Editing a nanobody against ComFB

The target is late competence development protein ComFB from Oceanospirillales.

Target sequence: MTIEADIKNFYENLVVEELYQKNQQQLFETSELEDIACVALNHLPPRYYRHSVDMAFYLSRQELGEMRKKVEEAVEIGIKVVSEKKR

Starting nanobody, numbered sequentially: QVQLVESGGALVQPGGSLRLSCAASGFTVSDNFVRWYRQAPGKEREWVAGMLGGLDRTSYEDSVKGRFTISRDDARNTVYLQMNSLKPEDTAVYYCNVFVDTRYWGQGTQVTVSS

Co-folded model of the target and the binder:
């Protein structure tokens, strides 16, 4: 028996959302945004869910707020790494 | 120890100009992403402008484009916000921030645009 590829990391959604807020997307090329996302995800704990499930149903407002705070910090780390790489 | 100190806020008439300063210590502005935010009475703090020091890139909130200019002086380790053509809706406390190991904020400087 094999597990179908319908499992996703919820932090990917939050990282993408953060990259498109507060003008990060206006400062970076697509490849730089992808590099930032990779760095950010490597600084976040895994949070897997089944793709068909609405995660908002299972997360409290406080828990989602804490996750978004972690994402904001992880994206800042990614921005630093990518910016230093381009010197 | 990371510190940010804003200054230059004042009362000014509509159409006037101000230059705000964000004096930094504990990090170098040329290697970091320093941003300006503002908070008007009864409103949430909103992003205004940012300077990505490592790549010398800048960005601005739409309502201030063409009127505000962010710049820096590496010798003084200071970021500036030049605000021209000021409007009453620009009235707010202005803050700078930076993320180094965590996010740091200054104490803010009051800008009031009123006739």
């Amino acid at each position: 028996m094999t597990i179908e590829a319908d499992i996703k990391n919820f932090y990917e959604n939050l990282v993408v959302e953060e990259l498109y807020q507060k003008n990060q997307q206006q400062l970076f090329e697509t490849s730089e945004l992808e590099d930032i996302a990779c760095v950010a995800l490597n600084h976040l704990p895994p949070r897997y869910y089944r793709h068909s499930v609405d995660m908002a149903f299972y997360l409290s407002r406080q828990e989602l707020g804490e996750m978004r705070k972690k994402v904001e910090e992880a994206v800042e780390i990614g921005i630093k790494v990518v910016s230093e790489k381009k010197r | 120890q990371v510190q940010l100190v804003e200054s230059g806020g004042a009362l000014v008439q509509p159409g006037g100009s101000l230059r705000l300063s964000c004096a930094a210590s504990g990090f170098t502005v040329s290697d970091n992403f320093v941003r300006w935010y503002r908070q008007a009475p009864g409103k949430e703090r909103e992003w205004v402008a940012g300077m990505l020091g490592g790549l010398d890139r800048t960005s601005y909130e739409d309502s201030v484009k063409g009127r505000f200019t962010i710049s820096r002086d590496d010798a003084r380790n200071t970021v500036y916000l030049q605000m021209n053509s000021l409007k009453p809706e620009d009235t707010a406390v202005y803050y700078c921030n930076v993320f180094v190991d965590t996010r740091y904020w200054g104490q803010g400087t009051q800008v009031t645009v009123s006739s």

Every structure and every effect on binding described here comes from computation rather than experiment.

1. What does Gly54Asp do in the nanobody's CDR2, where glycine just brushes target Ser83? It is predicted to be severely damaging, and the mutant has no reliable binding geometry. One possible reason is repulsion between the new carboxylate and nearby target Glu84.

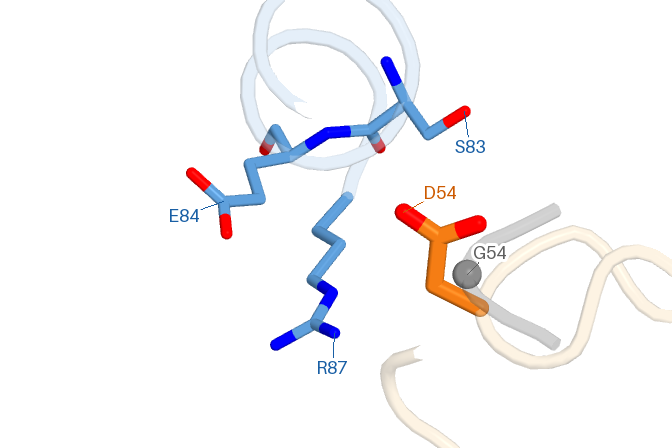
Gly54Asp is overlaid on the earlier pose, with the old residue gray, the new one orange, and target Ser83, Glu84 and Arg87 blue. Dashes in these pictures mark polar contacts in a single prediction; the text goes by what most predictions agree on, which may be fewer bonds.

2. CDR1's Arg35 forms a salt bridge with target Glu76, so how does Arg35Tyr fare? It is predicted to destabilize the complex greatly, leaving no trustworthy model. Tyrosine can hydrogen-bond, but it lacks the positive charge that this site probably needs.

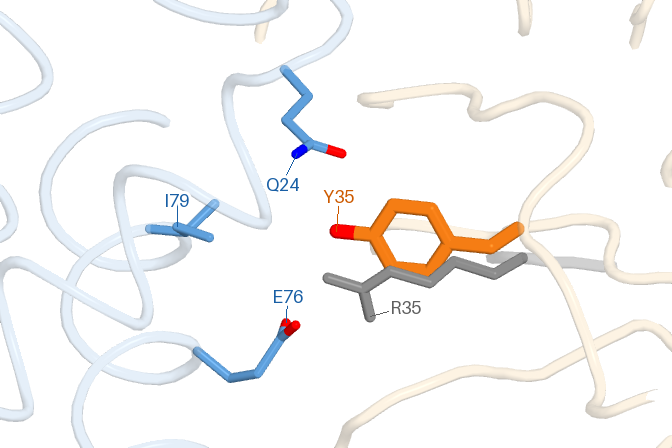
Arg35Tyr is shown with target Gln24, Glu76 and Ile79.

3. What happens when Leu55Met and Arg57Thr arrive together in CDR2? Leu55 rests against target Ser83 and Lys86, while Arg57 lies along target Leu27, hydrogen-bonds to its backbone and pairs with target Glu32. The combination is predicted to be very damaging, and the mutant cannot be placed with confidence. Threonine may be too short to reach that backbone, although neither edit is tested alone.

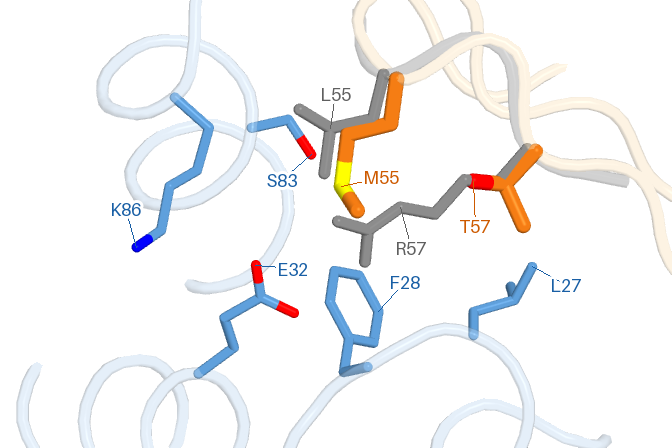
Leu55Met and Arg57Thr are overlaid on the earlier pose near target Leu27, Glu32, Ser83 and Lys86.

4. How about Thr58Met in CDR2 with Phe99His in CDR3? Thr58 only grazes target Leu27, whereas Phe99 sits against target Glu73, Glu76 and Ile77. A large destabilization is predicted, with no dependable pose. A smaller, more polar ring may cover that helix poorly, but the methionine could also be responsible.

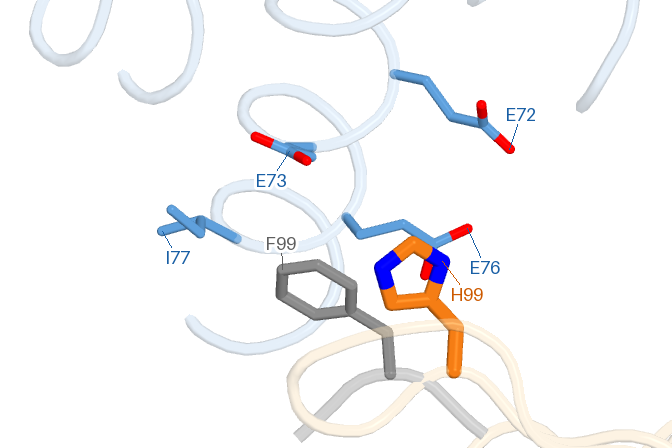
Phe99His is shown with target Glu72, Glu73, Glu76 and Ile77.

5. What follows from Arg57Pro, which replaces the arginine contacting target Leu27 and Glu32? The edit is predicted to be highly damaging, and no convincing complex emerges. Proline has no hydrogen-bond donor to offer the target's backbone, and it may also distort CDR2.

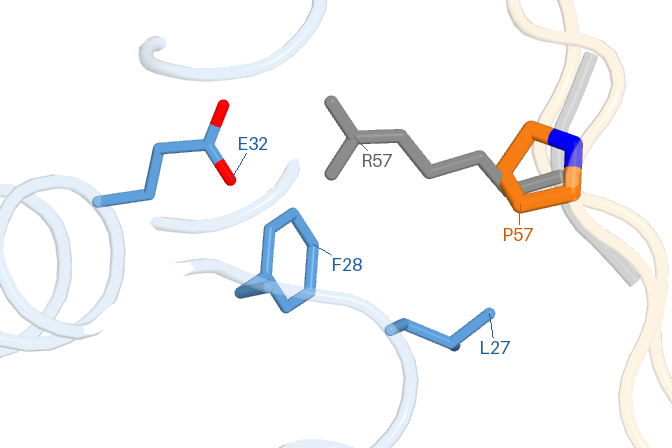
Arg57Pro is overlaid on the earlier pose near target Leu27, Phe28 and Glu32.

6. Can Arg57Leu stand in for those same contacts with target Leu27 and Glu32? It is predicted to destabilize the complex sharply, leaving its geometry uncertain. A hydrophobic side chain alone seems insufficient here, perhaps because it lacks arginine's reach and charged tip.

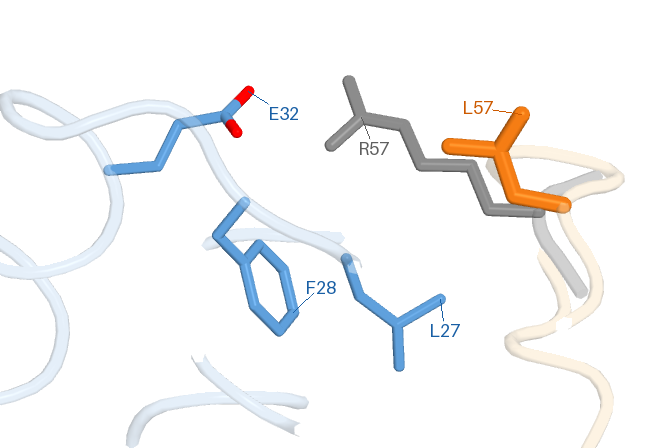
Arg57Leu is overlaid on the earlier pose near target Leu27, Phe28 and Glu32.

7. What does Ser59Arg do where CDR2's small serine nestles against target Leu27? The predicted damage is severe, and the mutant's contacts cannot be assigned. Arginine may simply need more room than this site allows.

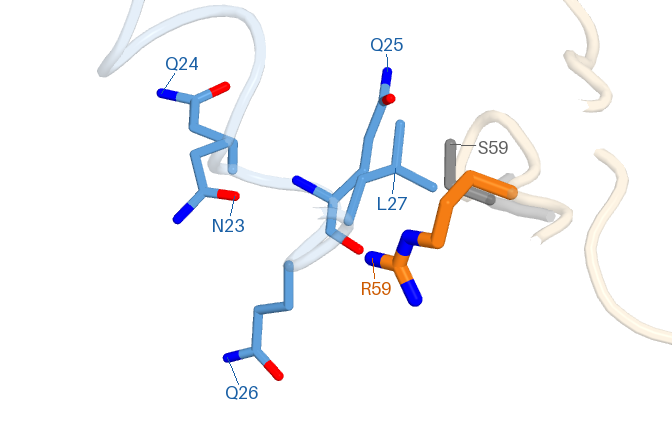
Ser59Arg is shown with target residues Asn23 through Leu27.

8. How do the CDR2 edits Leu52Asn and Thr58Ile fare together? Leu52 presses against target Phe28, and Thr58 skims target Leu27. The pair is predicted to be strongly destabilizing, with no reliable pose. Replacing a hydrophobic partner of Phe28 with a polar amide is a plausible cause, though this mutant does not separate the edits.

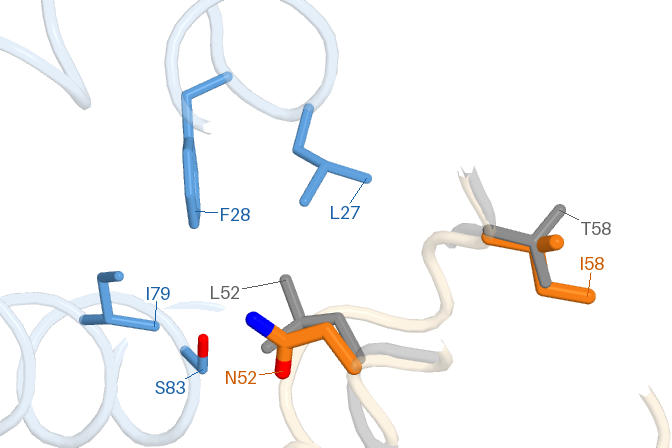
Leu52Asn and Thr58Ile are overlaid on the earlier pose near target Leu27, Phe28, Ile79 and Ser83.

9. What about Arg57Lys, given arginine's hold on target Leu27 and salt bridge to target Glu32? It is predicted to be advantageous, and this mutant replaces the starting design as the incumbent. Lysine keeps the packing and backbone hydrogen bond at Leu27 but loses the salt bridge. Elsewhere, binder Arg35 gains a hydrogen bond to target Gln24, while binder Trp47 and Leu52 meet target Lys22 and Leu27, respectively. Comparison with threonine, proline and leucine suggests that a long, positive hydrogen-bond donor matters more than pairing with Glu32.

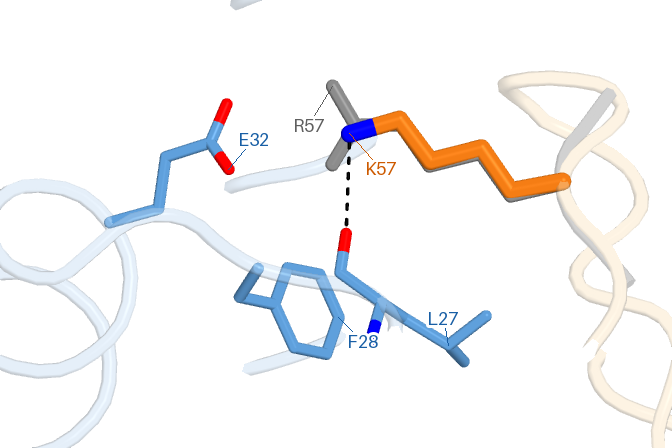
Arg57Lys is shown with target Leu27, Phe28 and Glu32.

10. CDR3's Arg103 forms salt bridges with target Glu72 and Glu76 and leans on the latter, so what does Arg103Phe do? It is predicted to stabilize the complex and joins Lys57 in the incumbent. The ring lies against target Glu72, Glu73 and Glu76. Glutamates have nonpolar stems, and covering them may be worth more than salt bridges that compete with water.

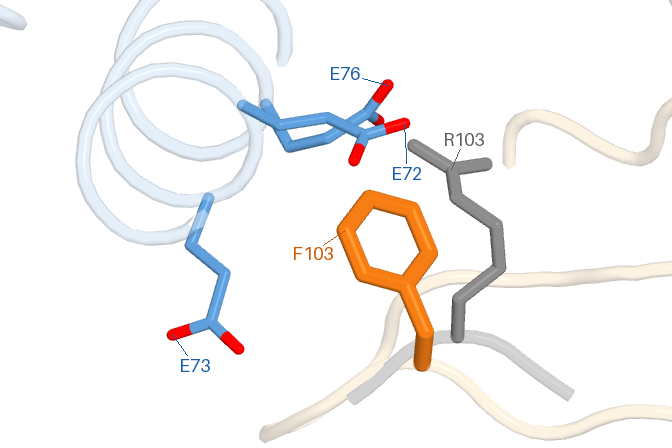
Arg103Phe is shown with target Glu72, Glu73 and Glu76.

11. What does Thr58Ile do alone, at a residue in faint contact with target Leu27? It is predicted to be damaging, so the incumbent stands. Isoleucine likewise hardly reaches Leu27, which gains packing from binder Ser59 and loses it from binder Leu52. Binder Lys57 also leaves the vicinity of like-charged target Lys86. These mixed shifts do not clearly explain the result.

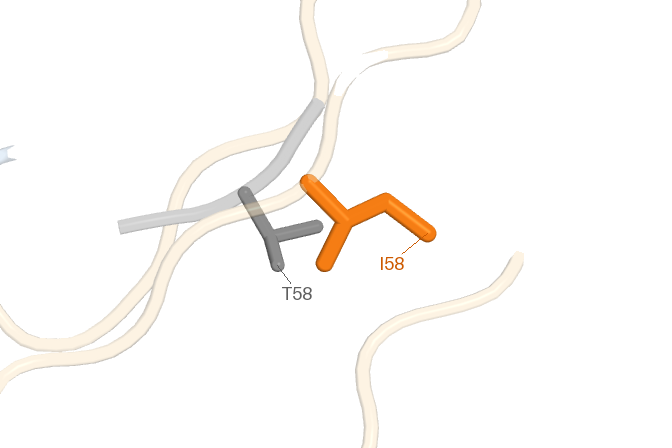
Thr58Ile is shown with no target residue close enough to draw.

12. How does Ser59Thr fare, now that the serine only brushes target Lys22, Asn23 and Leu27? The extra methyl group is predicted to be very damaging. Threonine packs against target Gln25 and Leu27, but binder Arg35 loses its contacts with target Lys22 and Gln24, and binder Asn32 loses a hydrogen bond to target Lys80. Even a little added bulk may shift how the nanobody sits.

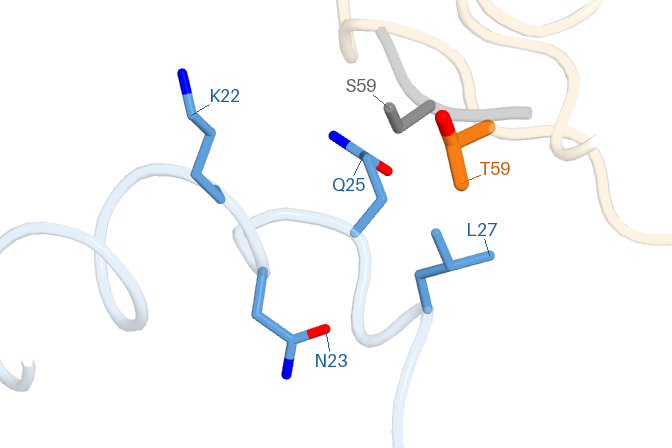
Ser59Thr is shown with target Lys22, Asn23, Gln25 and Leu27.

13. What if Ser59Trp puts a large ring where serine skims target Lys22, Asn23 and Leu27? The complex is predicted to be greatly destabilized, with no credible pose. Taken with arginine and threonine, this suggests that position 59 needs to stay small.

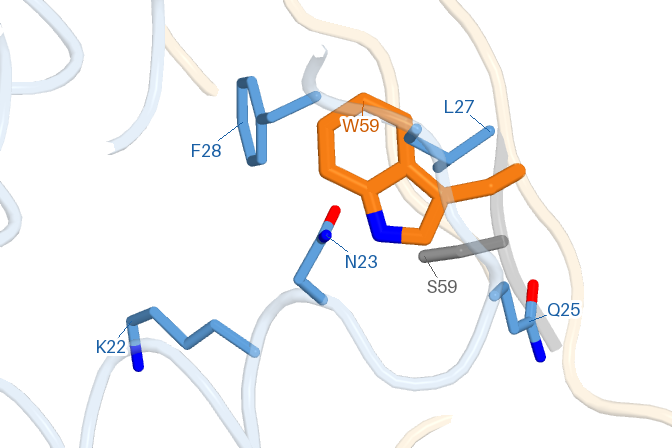
Ser59Trp is shown with target Lys22, Asn23, Gln25, Leu27 and Phe28.

14. What comes of Phe103Tyr, which adds a hydroxyl to the ring covering target Glu72, Glu73 and Glu76? It is predicted to be severely damaging. Tyrosine packs against Glu72 and Glu76 and hydrogen-bonds to the latter, but gives up Glu73. Binder Arg35 and Trp47 lose target Lys22, and Arg35 loses target Gln24. The polar group seems to shift the interface at a cost that new contacts, including a salt bridge from binder Lys57 to target Glu32, do not repay.

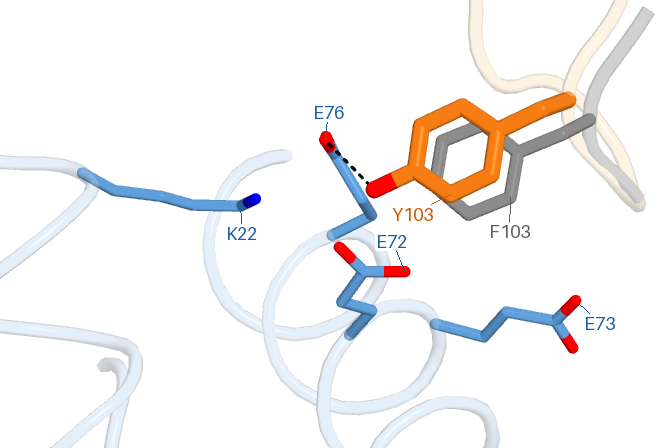
Phe103Tyr is shown with target Lys22, Glu72, Glu73 and Glu76.

15. Can Phe103His serve against the same target glutamates? A steep loss of stability is predicted. Histidine hydrogen-bonds to Glu72 and packs against it and Glu76, but the Glu73 contact disappears, as do the same contacts with target Lys22 and Gln24. Binder Trp47 and Lys65 now reach target Gln25, and binder Lys57 pairs with target Glu32. The resemblance to tyrosine points to a preference for a nonpolar ring.

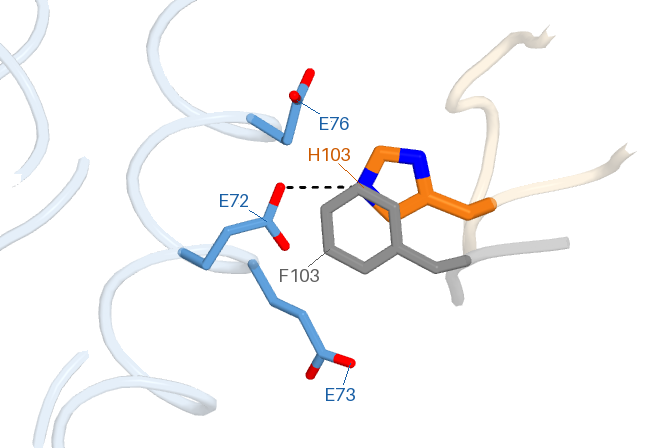
Phe103His is shown with target Glu72, Glu73 and Glu76.

16. What do Gly54Ile and Thr58Ile do together, where the old residues just graze target Arg87 and Leu27, respectively? The pair is predicted to be advantageous, and both edits enter the incumbent. Ile54 settles against target Ser83, Glu84 and Arg87, while Ile58 still makes little contact. Because Thr58Ile alone is damaging in the same background, the gain probably comes from Ile54, which adds packing without aspartate's negative charge.

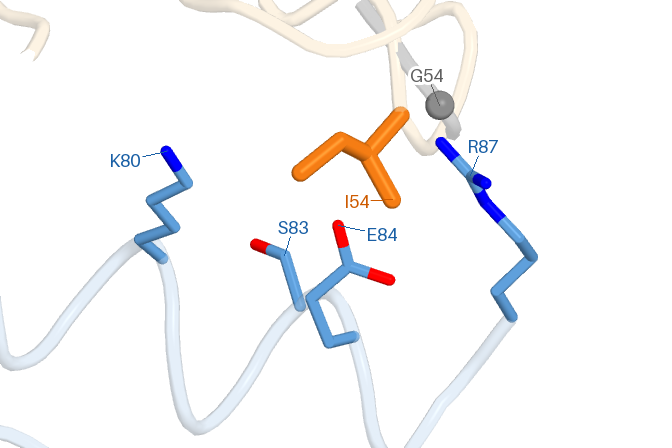
Gly54Ile is shown with target Lys80, Ser83, Glu84 and Arg87.

17. How does Leu55Trp combine with Phe103Asp? Leu55 contacts target Ser83 and Lys86, and Phe103 covers target Glu72, Glu73 and Glu76. The edits are predicted to destabilize the complex severely, and no reliable arrangement emerges. The glutamates could repel aspartate, and tryptophan could crowd its site, but their contributions cannot be separated.

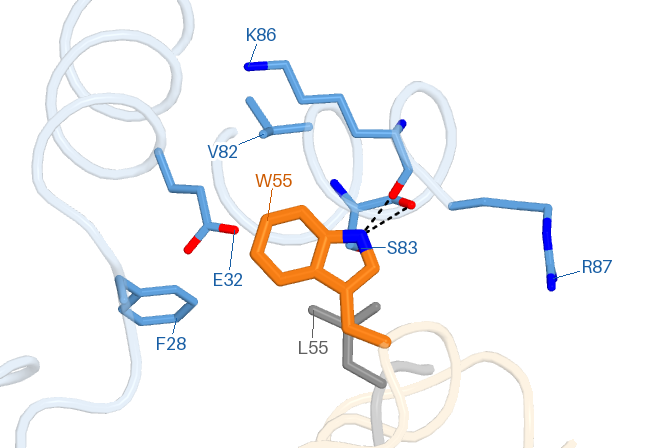
Leu55Trp is shown with target Phe28, Glu32, Val82, Ser83, Lys86 and Arg87.

18. What does Asp31Asn do in CDR1, where aspartate forms a salt bridge with target Arg87? It is predicted to be tolerated, with essentially no change, so the incumbent keeps Asp31. Asparagine hydrogen-bonds to Arg87 instead, suggesting that the charge is dispensable here.

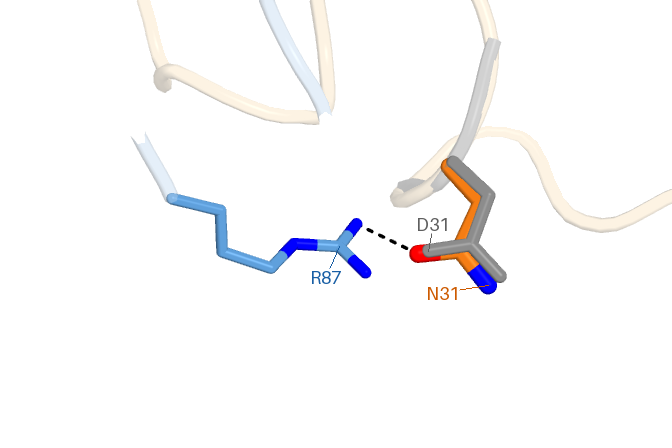
Asp31Asn is shown with target Arg87.

The best design overall carries Gly54Ile, Arg57Lys, Thr58Ile and Arg103Phe. Its interface is modelled with confidence, and its complex is predicted to be far more stable than the starting one.

Final nanobody: QVQLVESGGALVQPGGSLRLSCAASGFTVSDNFVRWYRQAPGKEREWVAGMLGILDKISYEDSVKGRFTISRDDARNTVYLQMNSLKPEDTAVYYCNVFVDTFYWGQGTQVTVSS

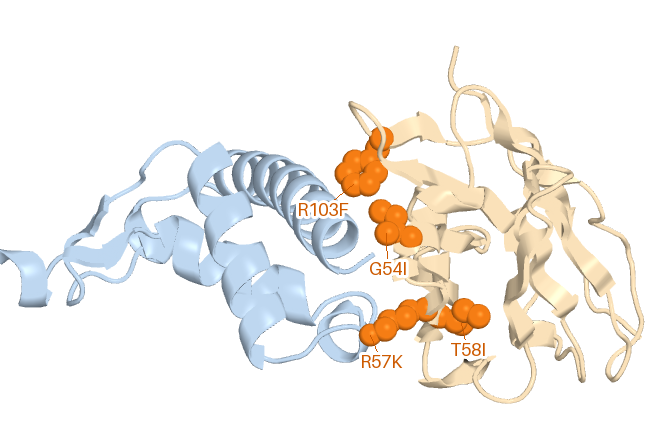
The final complex is shown with the target pale blue, the binder pale orange and the side chains that differ from the start as orange spheres.

What, then, does ComFB want from a binder? On the target's acidic helix, the predictions favor nonpolar rings at binder positions 99 and 103, with Arg35 supplying a positive partner for target Glu76. Around target Leu27 and Phe28, they favor hydrophobic packing, provided by binder Phe33 and Leu52, and a long hydrogen-bond donor at 57, where lysine is the best of those tried. Along target Ser83 to Arg87, they favor the binder's aliphatic Ile54 and Leu55, and accept either aspartate or asparagine at 31. The case for Leu52, Leu55 and Phe99 rests on modelled contacts and paired edits, and that for Phe33 on contacts alone.

The predictions argue against aspartate at binder position 54, tyrosine at 35, shorter uncharged residues at 57, added bulk at 59 and polar rings at 103. They also suggest judging the whole interface, since a new hydrogen bond or salt bridge can come with greater losses elsewhere.